The target is a bacterial RNA 2',3'-cyclic phosphodiesterase.

Target sequence: MKEKVVMVETGEINIKSDSDSGRRLFLACWPDQSLQELLYDLARRLQLKHGGRRTERENIHLTLVFLGQVHQQKEQQLRKRLRLLDIKQFDLELDQAGSFTHCRINWVGPSIVPQGLKELHSVLKRISRELGFHSEQRSYRPHVSLLRDSHSETGHAMKPVQWKVNRYCLIESGQKRGGVEYKVIEEFPLADENS

Starting nanobody, numbered sequentially along the chain: QLQLVESGGGLVQAGGSLRLSCTASGRTSTFGWFRQGPGKEREFVARINVYDGSTYYADSVKGRFTISRDNAKNTLYLQMNSLKSEDTAVYYCAAYPERENPTEFLEISWGKGTRVTVSS

Modelled complex:
């Protein structure tokens, strides 16, 4: 939002940037505590090579869809759709490390995106578009951010980390002293292949 | 559009039982029930996967409600046992239609609802 510096210079329109009825949300695959610990240790090893700050252990995740600022009525519509949605679990292998140079982020991710992740992302993106949320136009590049303000690297293979993805979450992004706070609003189980 | 027609609502004493039905005009991929109490938002109750029969229930109804379906009749059921006054609501059948492309059009199809009143 760049423009409150712009038009309303008559200076007397009391435009409330009212986010009390909305929250900043995204959808993500959320590792369990043991996997977060494993990835946090991996991040330490990457930090020794590339500098920067590690993603907080509790914040390590794989983003599916950014939703932005979401009004309460739209959030409720989204959650109803997600609660009726039934998508299968899948295995995810994190076997590649790389960086996003312009963002100064080092990450790990899959060299081969599993079909289950493609389907989950496509379904969630479609629901988001149907509800009128902002839609990312770039192709989806699944990754787990491990370092911020770090030096870039050429992508390379790494010892694989296995992740059985059995749920995704609706996450609220907030601010706390000294950083970002993520709060799980709701977990959505993915169906067992044999259930 | 997929049409959903509920039936089976009514007045029942607390502790009693009631069975809801919903017939769909076409094939579905996921079938479910939602409910809306007075002054409340429509809330999830239960869903069933059409293909493998797996189920998922809201915590508030686990152990008391059973969702099932008859594939031959394209009909969804909700068996409600041990009913409480808090279960008083309009119950809505909900579905995602079957699609050849699973990411195509994911708006929930809703029934008109059937009223359940639980009295003490």
């Amino acid at each position: 939002m760049k423009e409150k510096v712009v038009m309303v210079e008559t200076g007397e329109i009391n435009i409330k940037s009212d986010s009390d009825s909305g929250r900043r949300l995204f959808l993500a695959c959320w590792p369990d505590q043991s996997l977060q610990e494993l990835l946090y240790d991996l991040a330490r090893r990457l930090q020794l090579k590339h500098g920067g700050r590690r993603t907080e252990r509790e914040n390590i995740h794989l983003t599916l869809v950014f939703l932005g600022q979401v009004h309460q009525q739209k959030e409720q519509q989204l959650r109803k759709r997600l609660r009726l949605l039934d998508i299968k679990q899948f295995d995810l292998e994190l076997d590649q490390a790389g960086s996003f140079t312009h963002c100064r982020i080092n990450w790990v991710g899959p060299s081969i995106v599993p079909q289950g992740l493609k389907e989950l992302h496509s379904v969630l993106k479609r629901i988001s578009r149907e509800l009128g949320f902002h839609s990312e136009q770039r192709s989806y590049r699944p990754h787990v951010s491990l370092l911020r303000d770090s030096h870039s690297e050429t992508g390379h293979a790494m010892k694989p980390v296995q992740w059985k993805v059995n749920r995704y979450c609706l996450i609220e992004s907030g601010q706390k002293r000294g950083g970002v706070e993520y709060k799980v609003i709701e977990e959505f189980p993915l169906a067992d292949e044999n259930s | 559009q997929l049409q959903l027609v509920e039936s089976g609502g009514g007045l029942v004493q607390a502790g009693g039982s009631l069975r809801l039905s919903c017939t769909a005009s076409g094939r579905t991929s996921t079938f479910g029930w939602f409910r809306q109490g007075p002054g409340k938002e429509r809330e999830f109750v239960a869903r069933i996967n059409v293909y493998d029969g797996s189920t998922y229930y809201a915590d508030s109804v686990k152990g008391r409600f059973t969702i099932s379906r008859d594939n031959a009749k394209n009909t969804l059921y909700l068996q409600m046992n041990s009913l409480k006054s808090e279960d008083t609501a309009v119950y809505y059948c909900a579905a995602y239609p079957e699609r050849e492309n699973p990411t195509e059009f994911l708006e929930i199809s809703w029934g008109k609802g059937t009223r359940v009143t639980v009295s003490s």

All structures and binding effects here are model predictions, so experiments might show something different.

## Round 1: L106W

Q: The binder's Leu106 rests against Val123, Arg126 and Ile127 on a target helix, while its backbone hydrogen-bonds to the target's Arg81 and Glu130. What does tryptophan do here?

A: The modelled interaction gets stronger, and L106W enters the parent sequence, the best design so far. Trp106 keeps those contacts and also reaches the target's Leu85, although the binder's Thr103 stops touching target residues Ser122 and Val123. The large ring probably fills this mostly hydrophobic patch more completely.

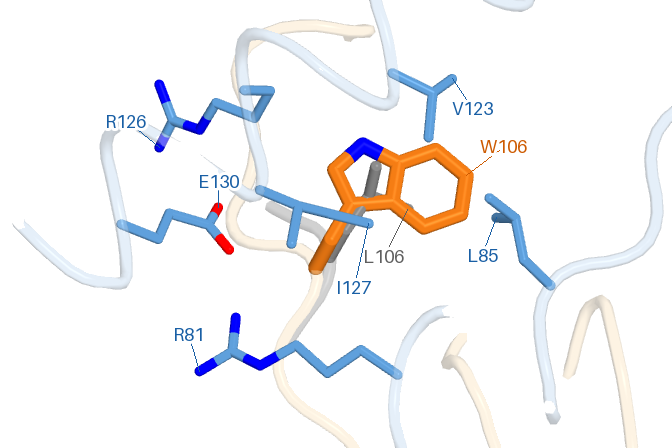
L106W, with the old side chain in gray, the new one in orange, and target residues including Leu85, Val123 and Ile127 in blue. Only one of the repeated predictions is pictured each time, with dashes for its possible hydrogen bonds; some don't hold up in repeat predictions, and the text doesn't count them.

## Round 2: A94F

Q: The binder's Ala94 only grazes the target's Leu84. How does phenylalanine fare in its place?

A: Computed binding goes down sharply, and Ala94 stays. The variant has no reliable bound structure, so new contacts cannot be read, but there may be too little room for a ring.

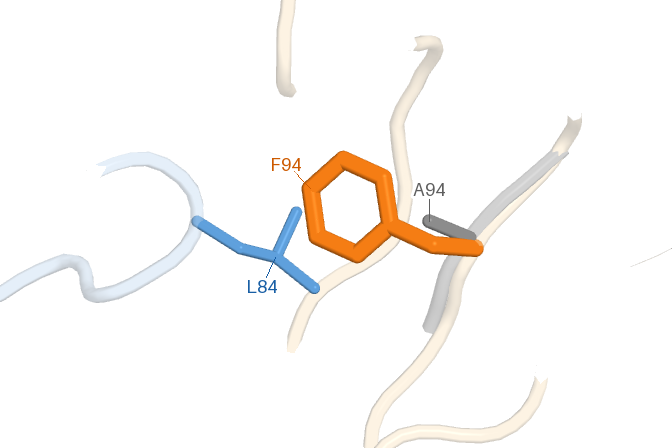
A94F laid onto the parent's pose, beside the target's Leu84.

## Round 3: T103Y

Q: In the parent sequence, Thr103 hydrogen-bonds through its backbone to the target's Arg126. What happens when it becomes tyrosine?

A: The mutation is predicted to diminish binding greatly and is dropped. The binder can no longer be placed with confidence. Tyrosine has the same backbone atoms, so its bulk may be disturbing the loop that presents them.

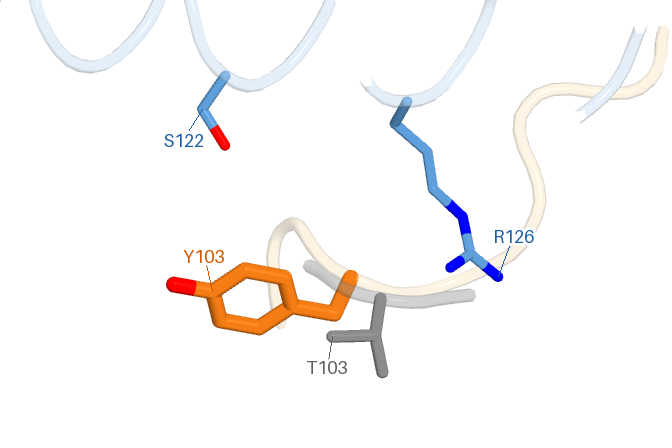
T103Y with the target's Ser122 and Arg126.

## Round 4: Y96W

Q: The binder's Tyr96 lies against the target's Leu84 and Leu85 and hydrogen-bonds to the target backbone at Arg81. What follows from a switch to tryptophan?

A: This is expected to hurt badly, so Tyr96 remains. The binder adopts a different pose, with Trp96 against the target's Val5 and Ile13. A larger ring without the hydroxyl probably cannot reproduce tyrosine's fit.

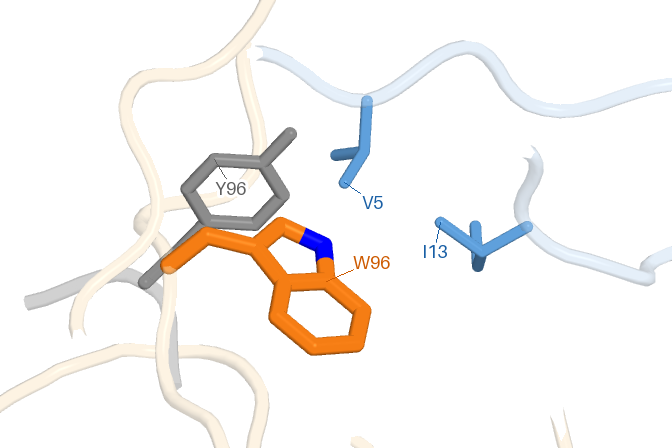
Y96W with the target's Val5 and Ile13, the old binder laid onto the new pose.

## Round 5: T103F

Q: The binder's Thr103 still makes its backbone hydrogen bond to the target's Arg126. How does phenylalanine do there?

A: The modelled interaction gets much weaker, and threonine is kept. No dependable pose emerges. Since phenylalanine lacks tyrosine's hydroxyl, the bulky ring they share is the likelier problem.

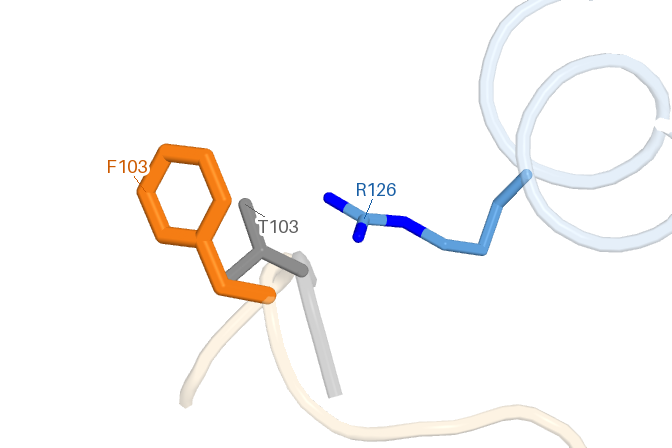
T103F beside the target's Arg126.

## Round 6: F105Q

Q: The binder's Phe105 sits against the target's Glu130. What is the effect of trading its ring for glutamine's amide?

A: Computed binding goes up, and F105Q joins the parent sequence. Gln105 touches the same glutamate, so the contacts alone do not explain the gain. A polar amide may simply be a better neighbor for a charged carboxylate.

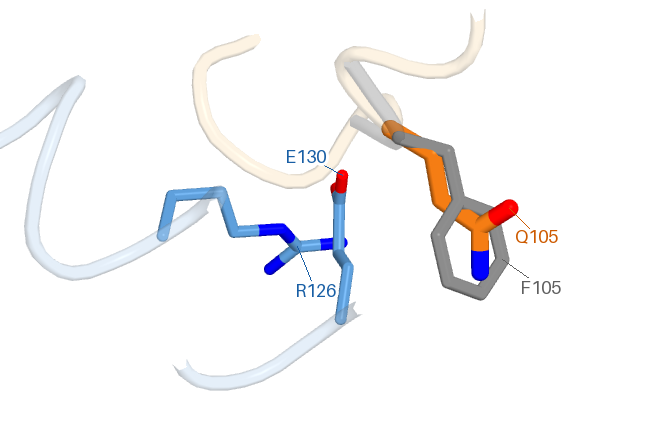
F105Q with the target's Arg126 and Glu130.

## Round 7: Y56K

Q: The binder's Tyr56 leans on Pro189, in a target strand. What does lysine do at this position?

A: It is expected to reduce affinity severely, and Tyr56 stays. The prediction settles on no trustworthy complex. Aromatic rings often stack well against proline, and a flexible, charged chain probably cannot replace that flat surface.

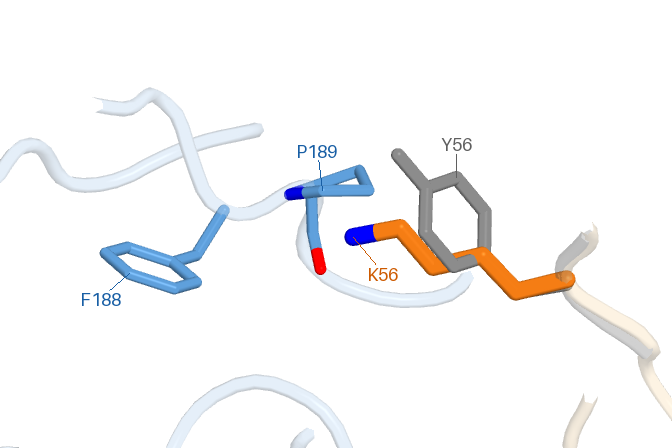
Y56K laid onto the parent's pose, with the target's Phe188 and Pro189.

## Round 8: Q105W

Q: The binder's Gln105 contacts the target's Glu130. How does tryptophan compare?

A: Tryptophan is predicted to diminish binding, so glutamine is retained. Trp105 still touches Glu130, and the binder's Glu41 even gains a contact with the target's Gln76. The contacts do not account for the loss, but both aromatics rank below glutamine, suggesting a preference for a smaller, polar side chain.

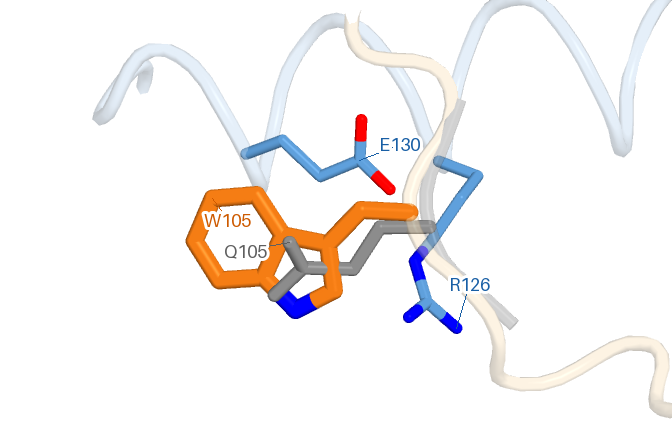
Q105W with the target's Arg126 and Glu130.

## Round 9: E107W

Q: The binder's Glu107 lies alongside the target's Arg81. What happens with tryptophan in its place?

A: Computed binding goes down steeply, and the mutation is discarded. No convincing bound arrangement is found. Removing a negative charge beside arginine could be responsible, as could the added bulk.

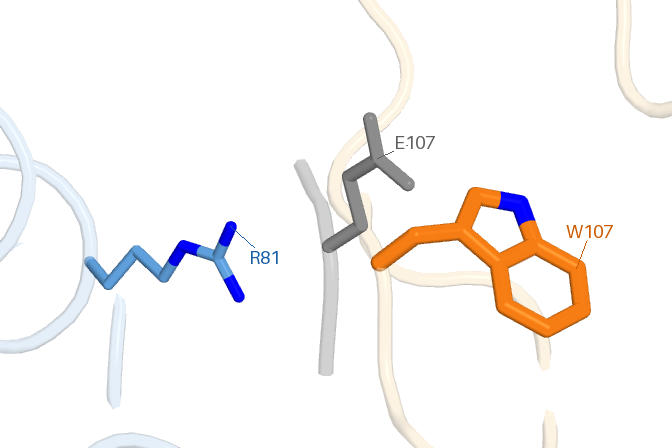
E107W laid onto the parent's pose, beside the target's Arg81.

## Round 10: T103V

Q: The binder's Thr103, bonded through its backbone to the target's Arg126, now becomes valine, which swaps a hydroxyl for a methyl. What is the result?

A: The swap is expected to hurt, though less than the aromatics, and Thr103 stays. Val103 only brushes Arg126, without the hydrogen bond, and the binder's Trp110 loses contact with the target's Lys80. Threonine's small size and its hydroxyl may both help shape this loop.

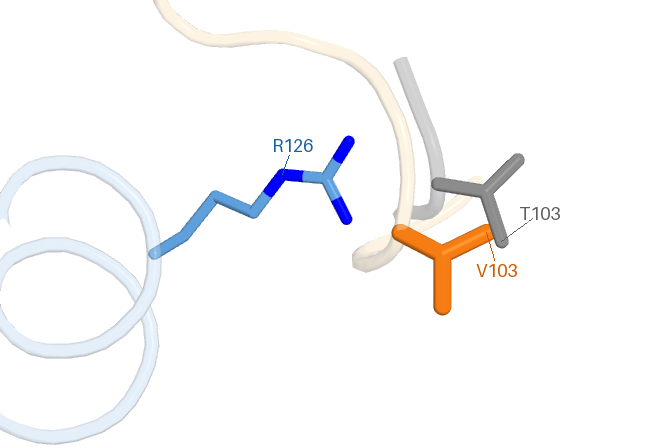
T103V beside the target's Arg126.

## Round 11: I108M

Q: The binder's Ile108 nestles among Lys80, Arg81 and Leu84 on a target helix. How does methionine fare?

A: The modelled interaction gets far weaker, leaving the parent sequence unchanged. The variant's pose is too uncertain to interpret. Methionine is also hydrophobic, so isoleucine's compact, branched shape is probably what matters.

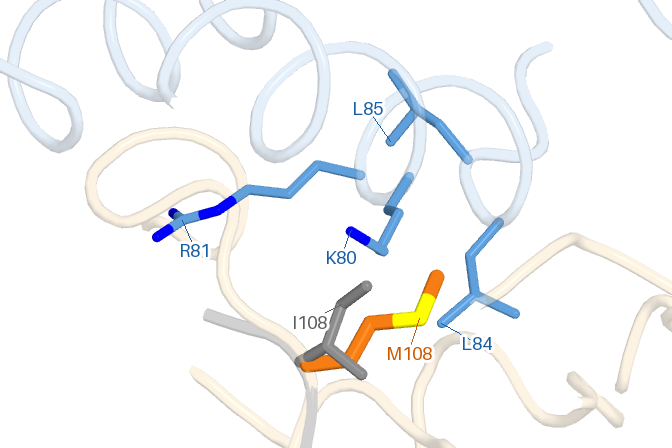
I108M laid onto the parent's pose, with the target's Lys80, Arg81, Leu84 and Leu85.

## Round 12: D52T

Q: The binder's Asp52 forms a salt bridge with the target's Lys88 but also lies near the target's like-charged Asp86. What does neutral threonine do?

A: It is expected to enhance affinity, and D52T is carried forward. Thr52 makes only glancing contact with the target's Asp86 and Ser195, while binder residues Glu41 and Arg47 gain contacts with the target's Gln76 and Leu85, respectively. Relief from repulsion seems to outweigh the lost salt bridge.

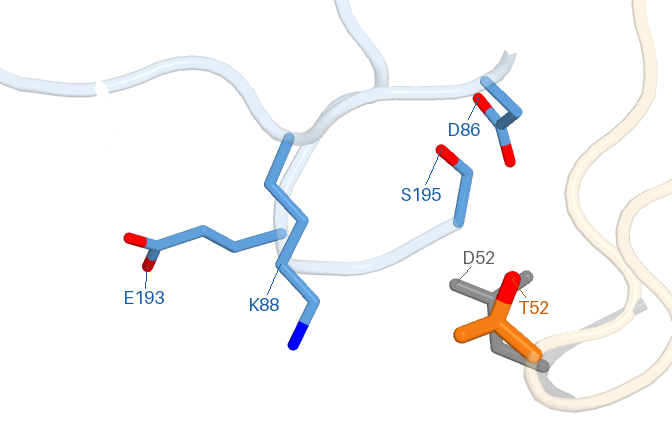
D52T with the target's Asp86, Lys88, Glu193 and Ser195.

## Round 13: N49Y

Q: The binder's Asn49 touches and hydrogen-bonds to Asp86, in a target loop. What comes of mutating it to tyrosine?

A: N49Y is predicted to diminish binding drastically, so Asn49 remains. The model cannot dock this variant with any certainty. Tyrosine can form hydrogen bonds too, but it is probably too long for a spot that suits a short amide.

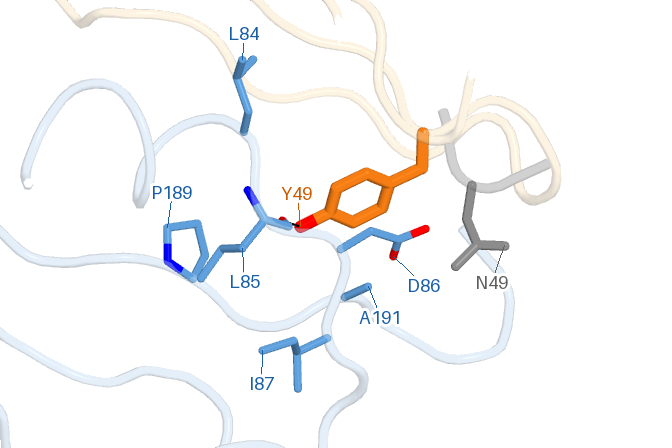
N49Y with nearby target residues, including Leu84, Asp86 and Pro189.

## Round 14: T30M

Q: The binder's Thr30 meets the target's Leu84. How does the longer methionine behave?

A: Computed binding goes down a long way, and threonine is kept. Met30 touches both Leu84 and the target's Asp86, and the binder's Glu107 picks up contact with the target's Arg81. Meanwhile, the binder's Arg47 trades contact with the target's Leu85 for Asp86 and loses its hydrogen bond to the target backbone at Arg83. That disturbance may cost more than the new packing returns.

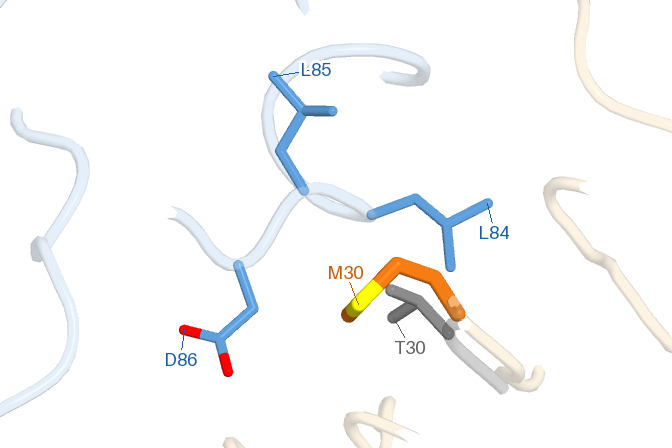
T30M with the target's Leu84, Leu85 and Asp86.

## Round 15: S54Y

Q: The binder's Ser54 is just within reach of the target's Asp86, Ala191 and Ser195. What does tyrosine do here?

A: It is predicted to boost binding, and S54Y enters the parent sequence. Tyr54 lies along Ala191, Asp192 and Glu193 in the target's C-terminal loop, and the binder's Thr52 now touches and hydrogen-bonds to Glu193. The ring probably gives that loop a surface to settle against.

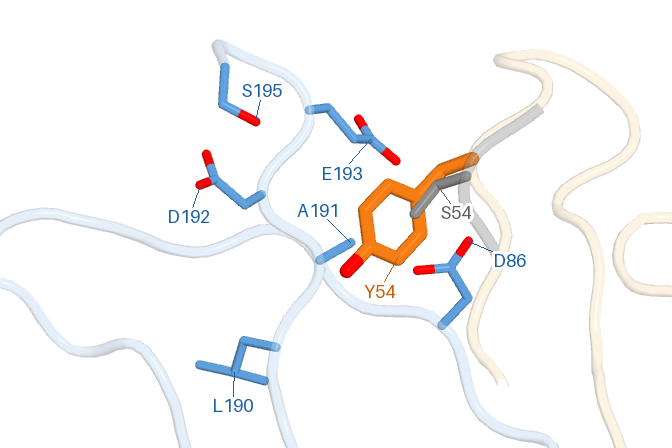
S54Y with target residues including Asp86, Ala191, Asp192 and Glu193.

## Round 16: Y54R

Q: The binder's Tyr54 contacts an acidic stretch of the target, Ala191, Asp192 and Glu193. How does positively charged arginine compare?

A: The modelled interaction gets weaker, so Tyr54 stays. Arg54 forms a salt bridge with the target's Asp86 and still touches Ala191. However, the binder's Thr52 lets go of Glu193, and its Pro102 loses a backbone hydrogen bond to the target's Arg126. The charge pair apparently cannot make up for the ring's broad contact.

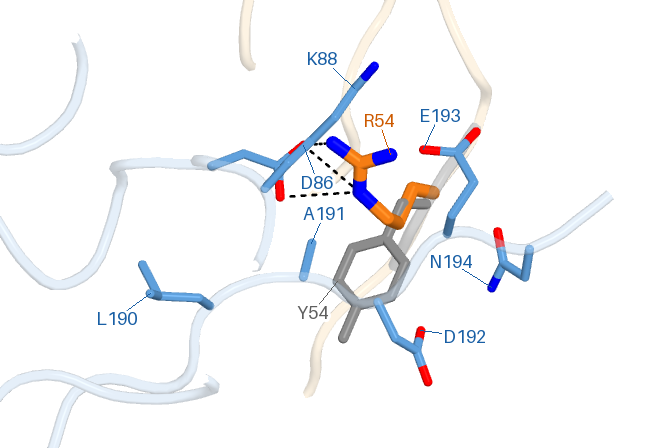
Y54R with target residues including Asp86, Lys88, Ala191 and Glu193.

## Round 17: Y96L

Q: The binder's Tyr96 still hydrogen-bonds to the target backbone at Arg81 and rests on the target's Leu84 and Leu85. What happens with leucine?

A: Leucine is expected to reduce affinity greatly and is not adopted. No reliable pose results. With both a smaller and a larger hydrophobic residue faring poorly, this position probably needs tyrosine's particular combination of ring and hydroxyl.

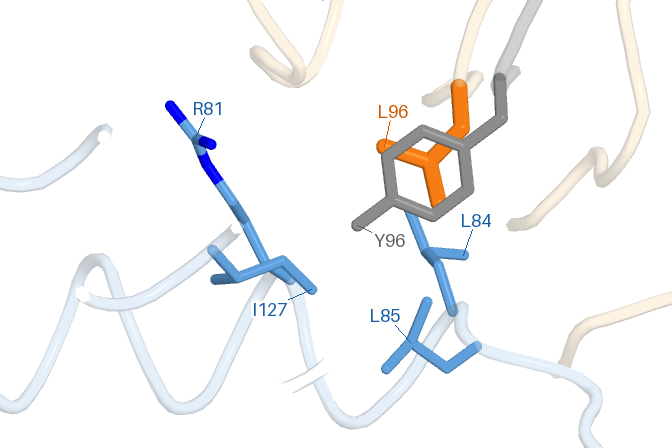
Y96L with the target's Arg81, Leu84, Leu85 and Ile127.

## Round 18: I108E

Q: The binder's Ile108 touches the target's Leu84 and its positively charged Lys80 and Arg81. What is the effect of glutamate?

A: Computed binding goes down heavily, and Ile108 is retained. The binder's placement becomes uncertain. Isoleucine probably fits against the leucine and the hydrocarbon stems of the basic residues, and glutamate, like methionine, lacks the shape for that.

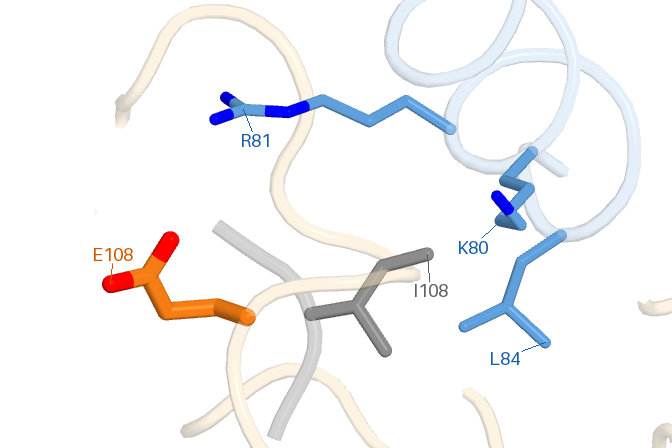
I108E laid onto the parent's pose, with the target's Lys80, Arg81 and Leu84.

## What the predictions favor

The best design of the series carries D52T, S54Y, F105Q and L106W, and its predicted binding is far stronger than that of the starting nanobody.

Final sequence: QLQLVESGGGLVQAGGSLRLSCTASGRTSTFGWFRQGPGKEREFVARINVYTGYTYYADSVKGRFTISRDNAKNTLYLQMNSLKSEDTAVYYCAAYPERENPTEQWEISWGKGTRVTVSS

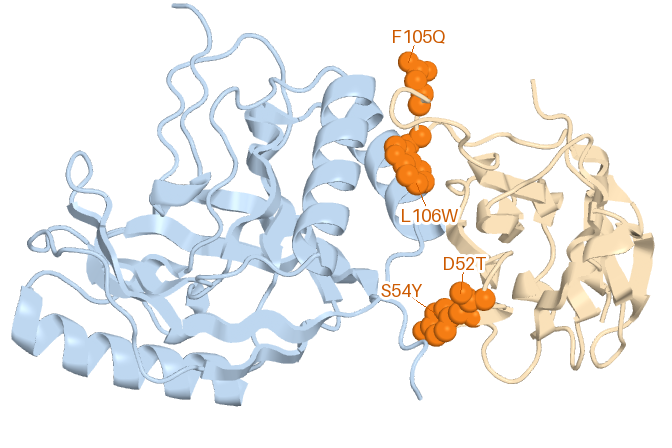
The final complex, with the target in pale blue, the binder in pale orange, and side chains that differ from the start as orange spheres.

The modelled interface centers on the target's Lys80 to Asp86. Binder residues Thr30, Phe34, Arg47, Tyr96 and Ile108 surround the target's Leu84, with Arg47 and Tyr96 also hydrogen-bonding to the target backbone. Here the predictions favor an exact fit: tyrosine at binder position 96, branched isoleucine at 108, small residues at 30 and 94, and a short amide at 49 facing the target's Asp86.

Toward the target helix running through Val123 to Glu130, they favor a large aromatic at binder position 106, polar glutamine at 105 and threonine at 103, in a loop whose backbone bonds to the target's Arg126. Near the target's C-terminus, they favor tyrosines at binder positions 54 and 56 and a neutral hydrogen-bonding residue at 52.

The predictions argue against added bulk at binder positions 30, 49, 94, 103 and 107, aromatics at 105, and an acid at 52. They also disfavor trading the close-fitting side chains at 54, 56 or 108 for charged ones, even where the target offers an opposite charge nearby.